The target was a fibronectin type III-like domain-containing protein from Streptomycetaceae: MNGREEYSEGIRVGYRWYDAEDVRPLFPFGHGLSYTTFAYAGLRLRRRGSGLEAVFTVRNTGRRAGAEVAQVYVGPSPELPLDQAERALAGFRRVHLRPGEARQVTVRVAARTLSSWDTERQGWVLGTGRRTVEVGSSSRHPRLRGRIEVRHGA

The starting design was an 89-residue minibinder: DKEFKKLKDKFLKKFLKLLAKFPKNYPPKVFKALKPEALERFEAFFEQGEEEKHGHGDDDDPLTEEDYEELFKTLANQFISRLKKAKKQ

Co-folded model of the target and the binder:
């Protein structure tokens, strides 16, 4: 099993992040150190040409002011036979909220971010079709979920 | 902004070191297929951060270096996960 050992050793040596260590990070950044809590609501999705826009609300539900980096992830296109991430990081926005404060957040996702590289064609192919969009504070814990049809723009 | 460009260059160097390791660990065909997409997502990641800093207008709350580091780790882990999935195929 030289390939497995070789892959594991090279991954651990060259990459000191979550998967490169073959285990979860020893100290998760930002997750275990939050001083307040946040709730997400009101996800709306709409097409923007060949891209999309996610609009949602973030509220500080805790008793302390704090910052949250809201993150948008997009699932694979069902119409592409290409390898695709299951939850591709597609956008983000930082908000700083006082206790009880809510803010509407808009995140735009460009068409190129929704595209995959096709090595045989040597070009980008837009991932059309119905795609899942998830919004949350990390890739592991989605707070909101919706679906939107991605199409070639006019 | 000179500080933003320095931050981007720092993470670009880390990402390129990551990419340089993969030919030794994965079939060249798998790496060749994923490298252009990984680089484009890295560029889009920083382009979006730059837009948030300049273009939002009503709430200037830029990402901190710590925020960029956590998001970069997420991006890198997703790339690594795709390589591991492709190796099984």
């Amino acid at each position: 099993m030289n390939g497995r050992e070789e892959y594991s050793e090279g991954i651990r040596v060259g990459y000191r992040w979550y998967d490169a260590e073959d285990v979860r990070p020893l100290f998760p950044f930002g997750h275990g150190l939050s001083y307040t809590t946040f709730a997400y609501a009101g996800l709306r999705l709409r097409r923007r040409g060949s891209g999309l826009e996610a609009v949602f609300t973030v509220r500080n539900t805790g008793r302390r002011a704090g910052a949250e980096v809201a993150q948008v992830y997009v699932g694979p296109s069902p119409e592409l036979p290409l390898d695709q991430a299951e939850r591709a990081l597609a956008g983000f926005r930082r908000v700083h909220l006082r206790p009880g404060e809510a803010r509407q957040v808009t995140v735009r996702v460009a068409a190129r971010t929704l595209s995959s590289w096709d090595t045989e064609r040597q070009g980008w192919v837009l991932g059309t079709g119905r795609r899942t969009v998830e919004v949350g504070s990390s890739s592991r814990h989605p707070r909101l979920r919706g679906r939107i049809e991605v199409r070639h723009g006019a | 902004d000179k500080e933003f460009k320095k931050l981007k260059d720092k993470f670009l160097k880390k990402f390129l070191k990551l990419l340089a390791k993969f030919p030794k660990n994965y079939p060249p065909k798998v790496f060749k297929a994923l490298k252009p997409e990984a680089l484009e997502r890295f560029e889009a990641f920083f382009e979006q951060g730059e837009e948030e800093k300049h273009g939002h207008g009503d709430d200037d709350d830029p990402l901190t270096e710590e925020d960029y580091e956590e998001l970069f780790k997420t991006l890198a882990n997703q790339f690594i996960s795709r390589l591991k999935k492709a190796k099984k195929q």

The site centered on the target's strand residues Leu89 and Phe92, flanked by Arg93 and Arg94, and extended to Trp117 and Trp124. The binder covered it mainly with helices 2 and 3 and their connecting loop. Every structure and binding outcome here was predicted by computer, not measured.

A script made each mutant by editing the incumbent, the best binder so far.

## Mutant 1

We began with Leu63→Phe in the loop, plus Leu71→Lys and Gln78→Glu in helix 3. Both leucines had touched target Phe92, while Gln78 hydrogen-bonded to the backbone of target Arg87 and Leu89. The mutant was a far poorer predicted binder. Glu78 lost those bonds, plausibly because a carboxylate cannot donate them, and Lys71 brought charge against hydrophobic side chains.

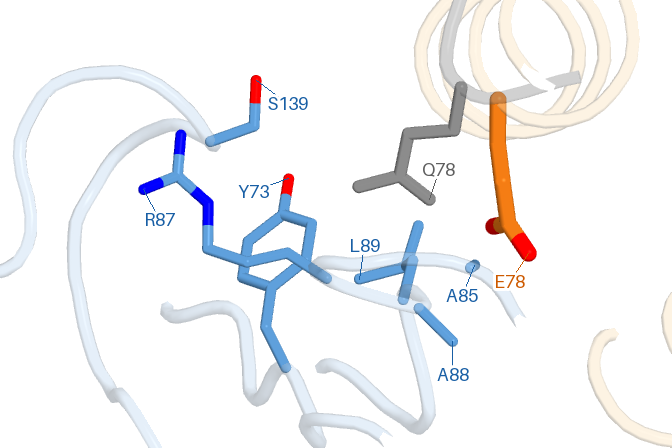
Gln78→Glu near target Arg87 and Leu89, with the old side chain gray, the new orange and target residues blue. These views use one predicted model apiece and draw its polar contacts as dashes; a bond that most other predictions lack is treated as absent in the text.

## Mutant 2

Pro36→Ile replaced a helix 2 residue resting on target Trp117. It came out ahead in the prediction and became the incumbent. Isoleucine reached target Trp124 as well, probably burying more aromatic surface.

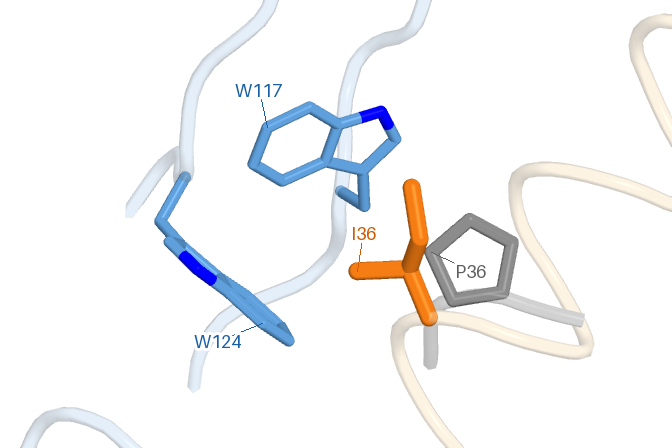
Pro36→Ile with target Trp117 and Trp124.

## Mutant 3

Next came Lys14→Gln, Glu40→Lys and Leu75→Phe, one per helix. Only Glu40 had held steady contacts, including a salt bridge to target Arg112. The set was predicted to be harmful. Lys40 left the arginine for the target tryptophans, suggesting charge repulsion.

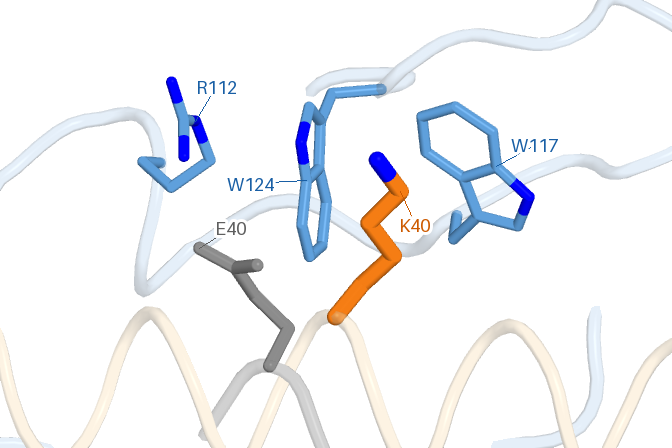
Glu40→Lys with target Arg112, Trp117 and Trp124.

## Mutant 4

Lys32→Pro in helix 2 accompanied Asp60→Asn in the loop and Arg82→Lys in helix 3. Lys32 had grazed target Gln122, while Asp60 and Arg82 formed salt bridges with target Arg103 and Asp83, respectively. This mutant fell far behind in the prediction. Both bridges vanished, and Lys82 touched only target Gln84. Lysine may have lacked arginine's reach, and proline may have disturbed the helix.

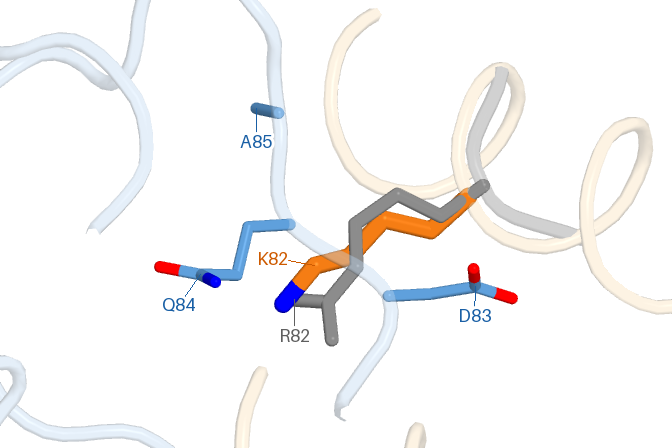
Arg82→Lys near target Asp83 and Gln84, with the old binder overlaid on the new pose.

## Mutant 5

Here the edits were Lys14→Ile, Glu37→Asp and Arg82→Phe. Lys14 had no steady partner; Glu37, in helix 2, and Arg82 had hydrogen-bonded to the target backbone at Trp117 and Asp83, respectively. The result was a much poorer predicted binder. Phe82 still lay against the target, but both bonds and the salt bridge to target Asp83 were gone, suggesting that packing could not replace them.

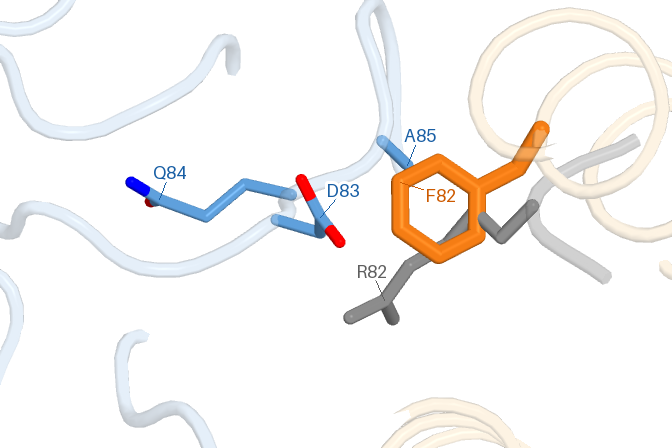
Arg82→Phe with target Asp83, Gln84 and Ala85.

## Mutant 6

Glu37→Asp then came alone, shortening a side chain that had touched target Ser116, Trp117 and Trp124. It was predicted to be harmful. Aspartate only brushed them and lost the backbone bond, so length apparently mattered even with charge preserved.

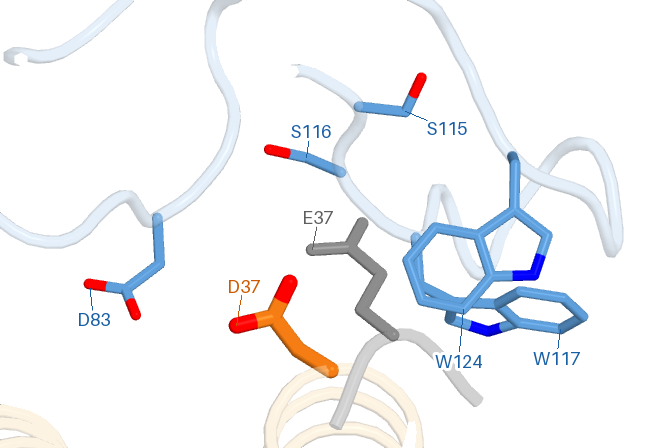
Glu37→Asp with target Ser116, Trp117 and Trp124.

## Mutant 7

Lys84→Leu changed a helix 3 residue that had skimmed target Glu9. The prediction was level, and the incumbent stayed. Leucine found target Tyr18, a contact that apparently added little.

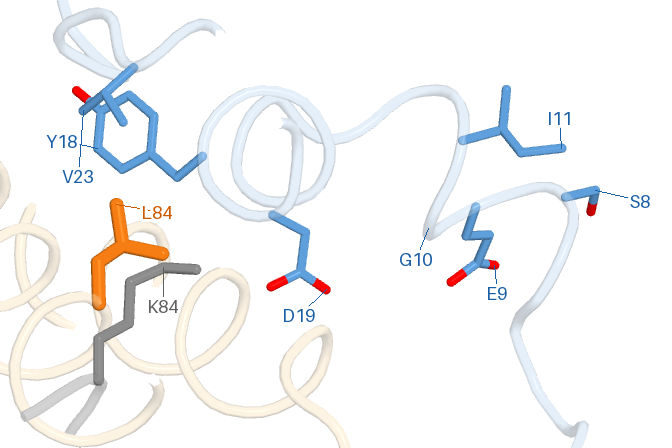
Lys84→Leu with target Glu9 and Tyr18.

## Mutant 8

Leu34→Phe and Glu40→Met in helix 2 joined Lys73→Ala in helix 3. Leu34 had grazed target Asp83, Glu40 had paired with target Arg112, and Lys73 had no steady partner. The combination came out behind in the prediction. Met40 touched the arginine without a salt bridge, a possible cause, though the edits were not separated.

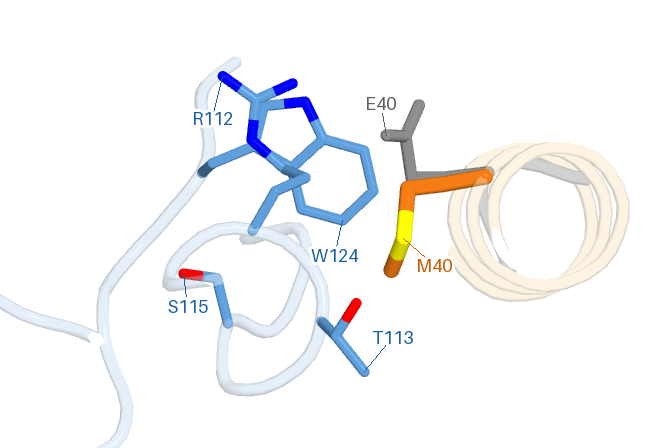
Glu40→Met with target Arg112, Thr113 and Trp124.

## Mutant 9

Ala76→Gln enlarged a helix 3 residue without steady target contact in the incumbent. It was predicted to be harmless but was not kept. Glutamine found no partner either.

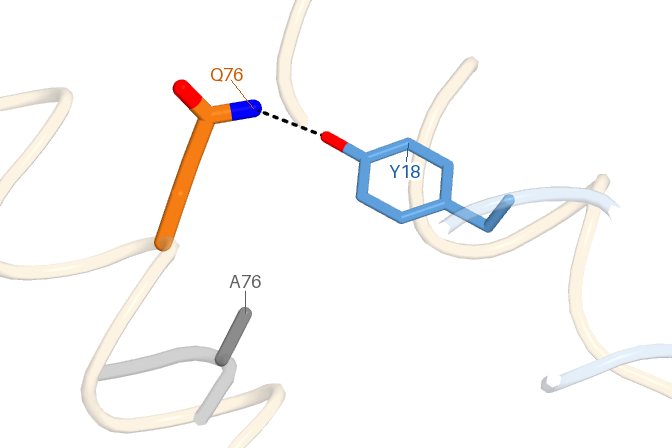
Ala76→Gln near target Tyr18.

## Mutant 10

Lys14→Arg altered a helix 1 position outside the interface. The prediction was essentially unchanged, presumably because arginine kept the charge and also stayed clear of the target.

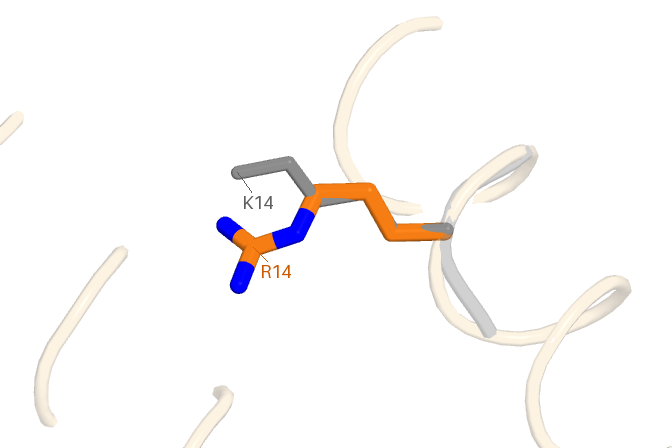
Lys14→Arg, with the old binder overlaid on the new pose and no target residue near enough to draw.

## Mutant 11

Asp60→Gln neutralized the loop residue paired with target Arg103. It tied with the incumbent in the prediction. The salt bridge disappeared, suggesting it had been dispensable.

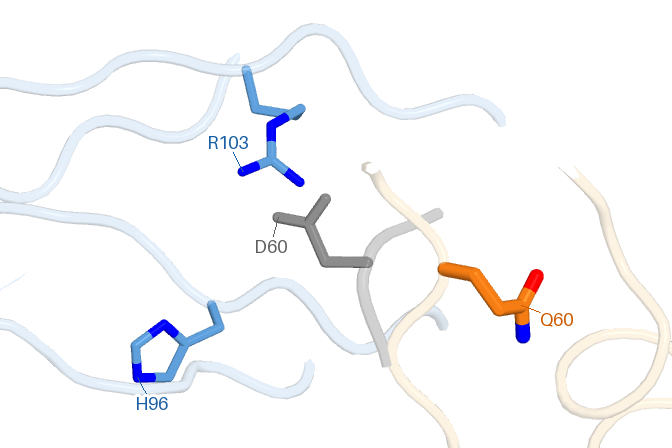
Asp60→Gln with target His96 and Arg103.

## Mutant 12

Asn25→Phe, at an unengaged helix 1 position, accompanied Asp60→Gly, again replacing the partner of target Arg103. The pair was predicted to be neutral and was not kept. Phe25 stayed unengaged, while binder Asp61 gained a backbone-to-backbone bond with target Arg94, perhaps through glycine's flexibility.

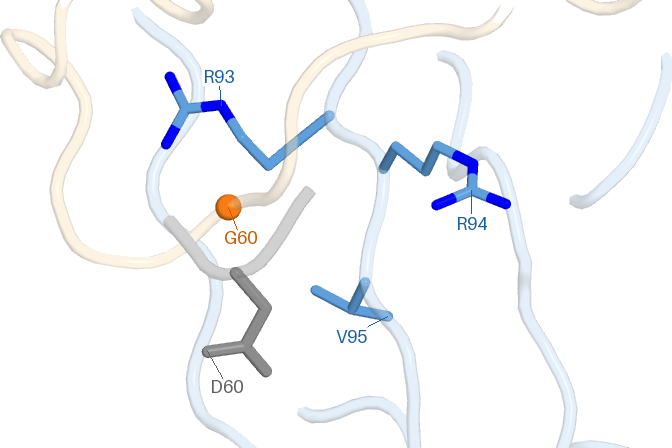
Asp60→Gly near target Arg93, Arg94 and Val95, with the old binder overlaid on the new pose.

## Mutant 13

Asp60→Gly returned with Ala20→Lys in helix 1 and Phe45→Met in helix 2. Ala20 had no steady contact; Phe45 had lain against target Leu89 and Phe92. This was a better predicted binder, and all three edits were carried forward.

Met45 touched only target Phe92, and Lys20 remained free. The bond from binder Asp61 reappeared, and binder Glu70 reached the backbone of target Gly30, although binder Glu40 lost its salt bridge. Flexible methionine may have let the helices resettle, but no mutant isolated it.

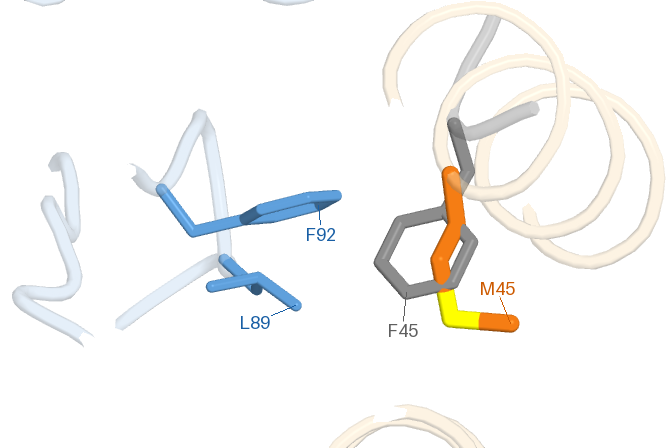
Phe45→Met with target Leu89 and Phe92.

## Mutant 14

Lys73→Asn shortened a helix 3 residue that now touched target Phe27 and Phe29 and bonded to the backbone of target Pro28. It was predicted to be harmless, leaving the incumbent in place. Asparagine lost those contacts, which therefore seemed to contribute little.

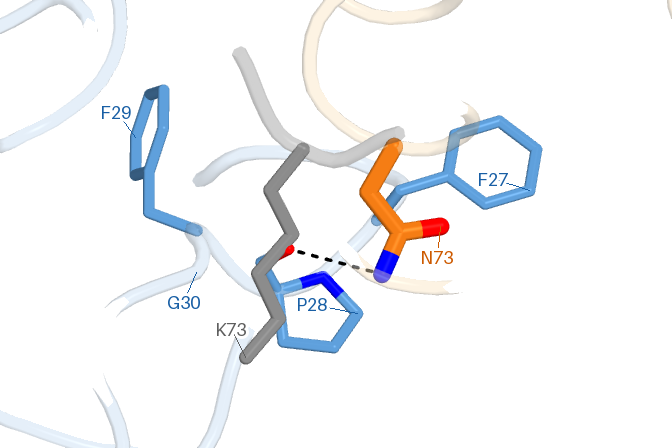
Lys73→Asn with target Phe27, Pro28 and Phe29.

## Mutant 15

Lys73→Asn recurred with Gln48→Glu in helix 2 and His56→Lys in the loop. Gln48 had bonded to the backbone of target Phe92; His56 had no steady partner. The prediction was again a draw. Glu48 kept a backbone bond there, plausibly as an acceptor, and Asn73 this time reached target Phe27 and Pro28.

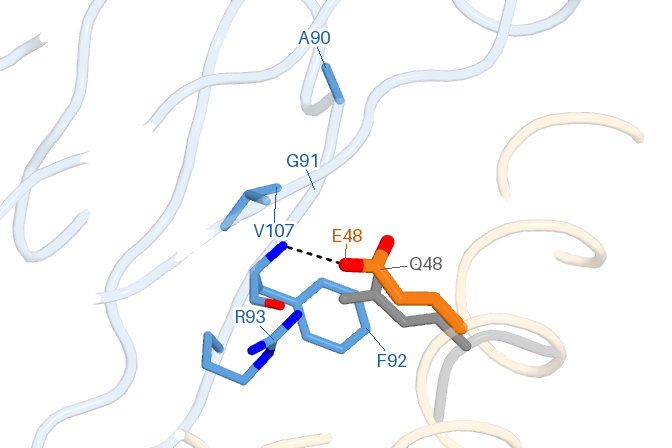
Gln48→Glu with target Gly91 and Phe92.

## Mutant 16

Pro23→Glu changed an unengaged helix 1 residue, and Glu52→Gln the helix 2 salt-bridge partner of target Arg93. Together they came out ahead in the prediction and entered the incumbent. Gln52 still touched the arginine and bonded to the backbone of target Phe92, while binder Gln48 gained a bond to that of target Ala90. An amide, both donor and acceptor, may have suited this strand, though Glu23 could have helped without contact.

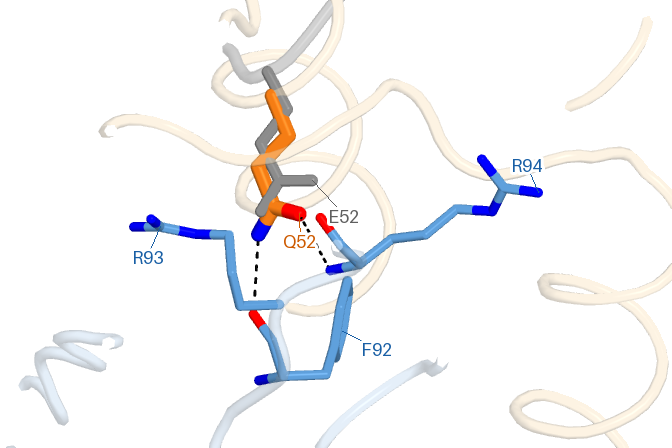
Glu52→Gln with target Phe92 and Arg93.

## Mutant 17

Gln48→Glu came with the loop edit Gly57→Asp. Gln48 had bonded to target Ala90 and Phe92, and the Gly57 backbone to target Arg103. The prediction showed no real change, and neither edit was kept. The bonds to target Ala90 and Arg103 disappeared, while Glu48 retained one to target Phe92, perhaps the more useful.

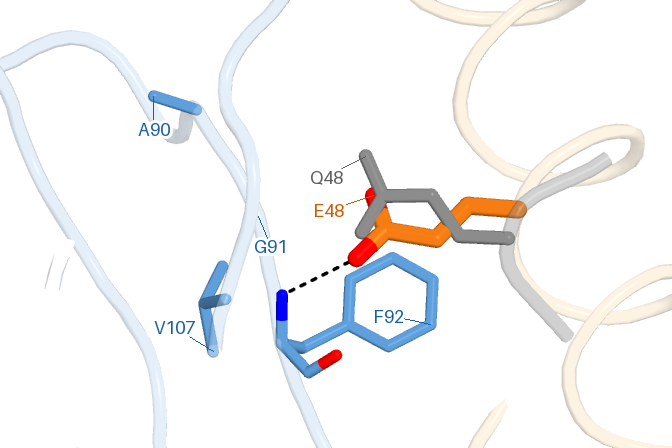
Gln48→Glu with target Ala90, Gly91 and Phe92.

## What the predictions favored

The best design was mutant 16, a far better predicted binder than the start, carrying Ala20→Lys, Pro23→Glu, Pro36→Ile, Phe45→Met, Glu52→Gln and Asp60→Gly: DKEFKKLKDKFLKKFLKLLKKFEKNYPPKVFKALKIEALERFEAMFEQGEEQKHGHGDDGDPLTEEDYEELFKTLANQFISRLKKAKKQ

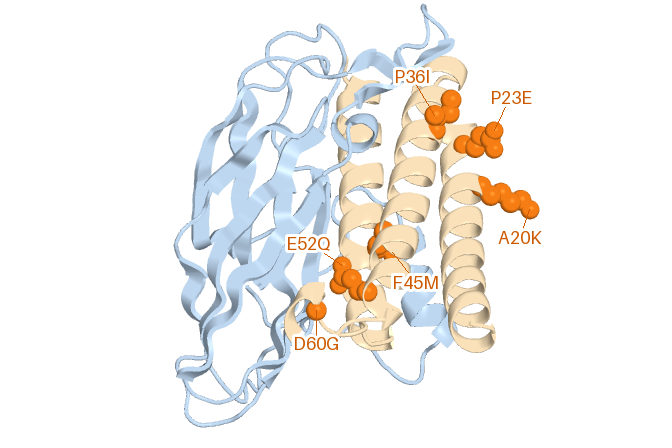
The final complex, with the target pale blue, the binder pale orange and changed side chains as orange spheres.

At the target's Trp117 and Trp124, the predictions favored a hydrophobic Ile36 and a Glu37 long enough to reach the backbone, both supported by single edits. Over target Leu89 and Phe92, they favored nonpolar packing from binder Met45, Leu63, Leu71 and Leu75, bordered by backbone hydrogen bonds from binder Gln48, Gln52 and Gln78. Charge pairs completed the interface: binder Arg82 with target Asp83, and binder Asp61 and Asp67 with target Arg94.

The predictions disfavored shortening binder Glu37. On the weaker evidence of combined edits, they also argued against replacing binder Glu40 or Arg82, or putting charge at binder positions 71 and 78.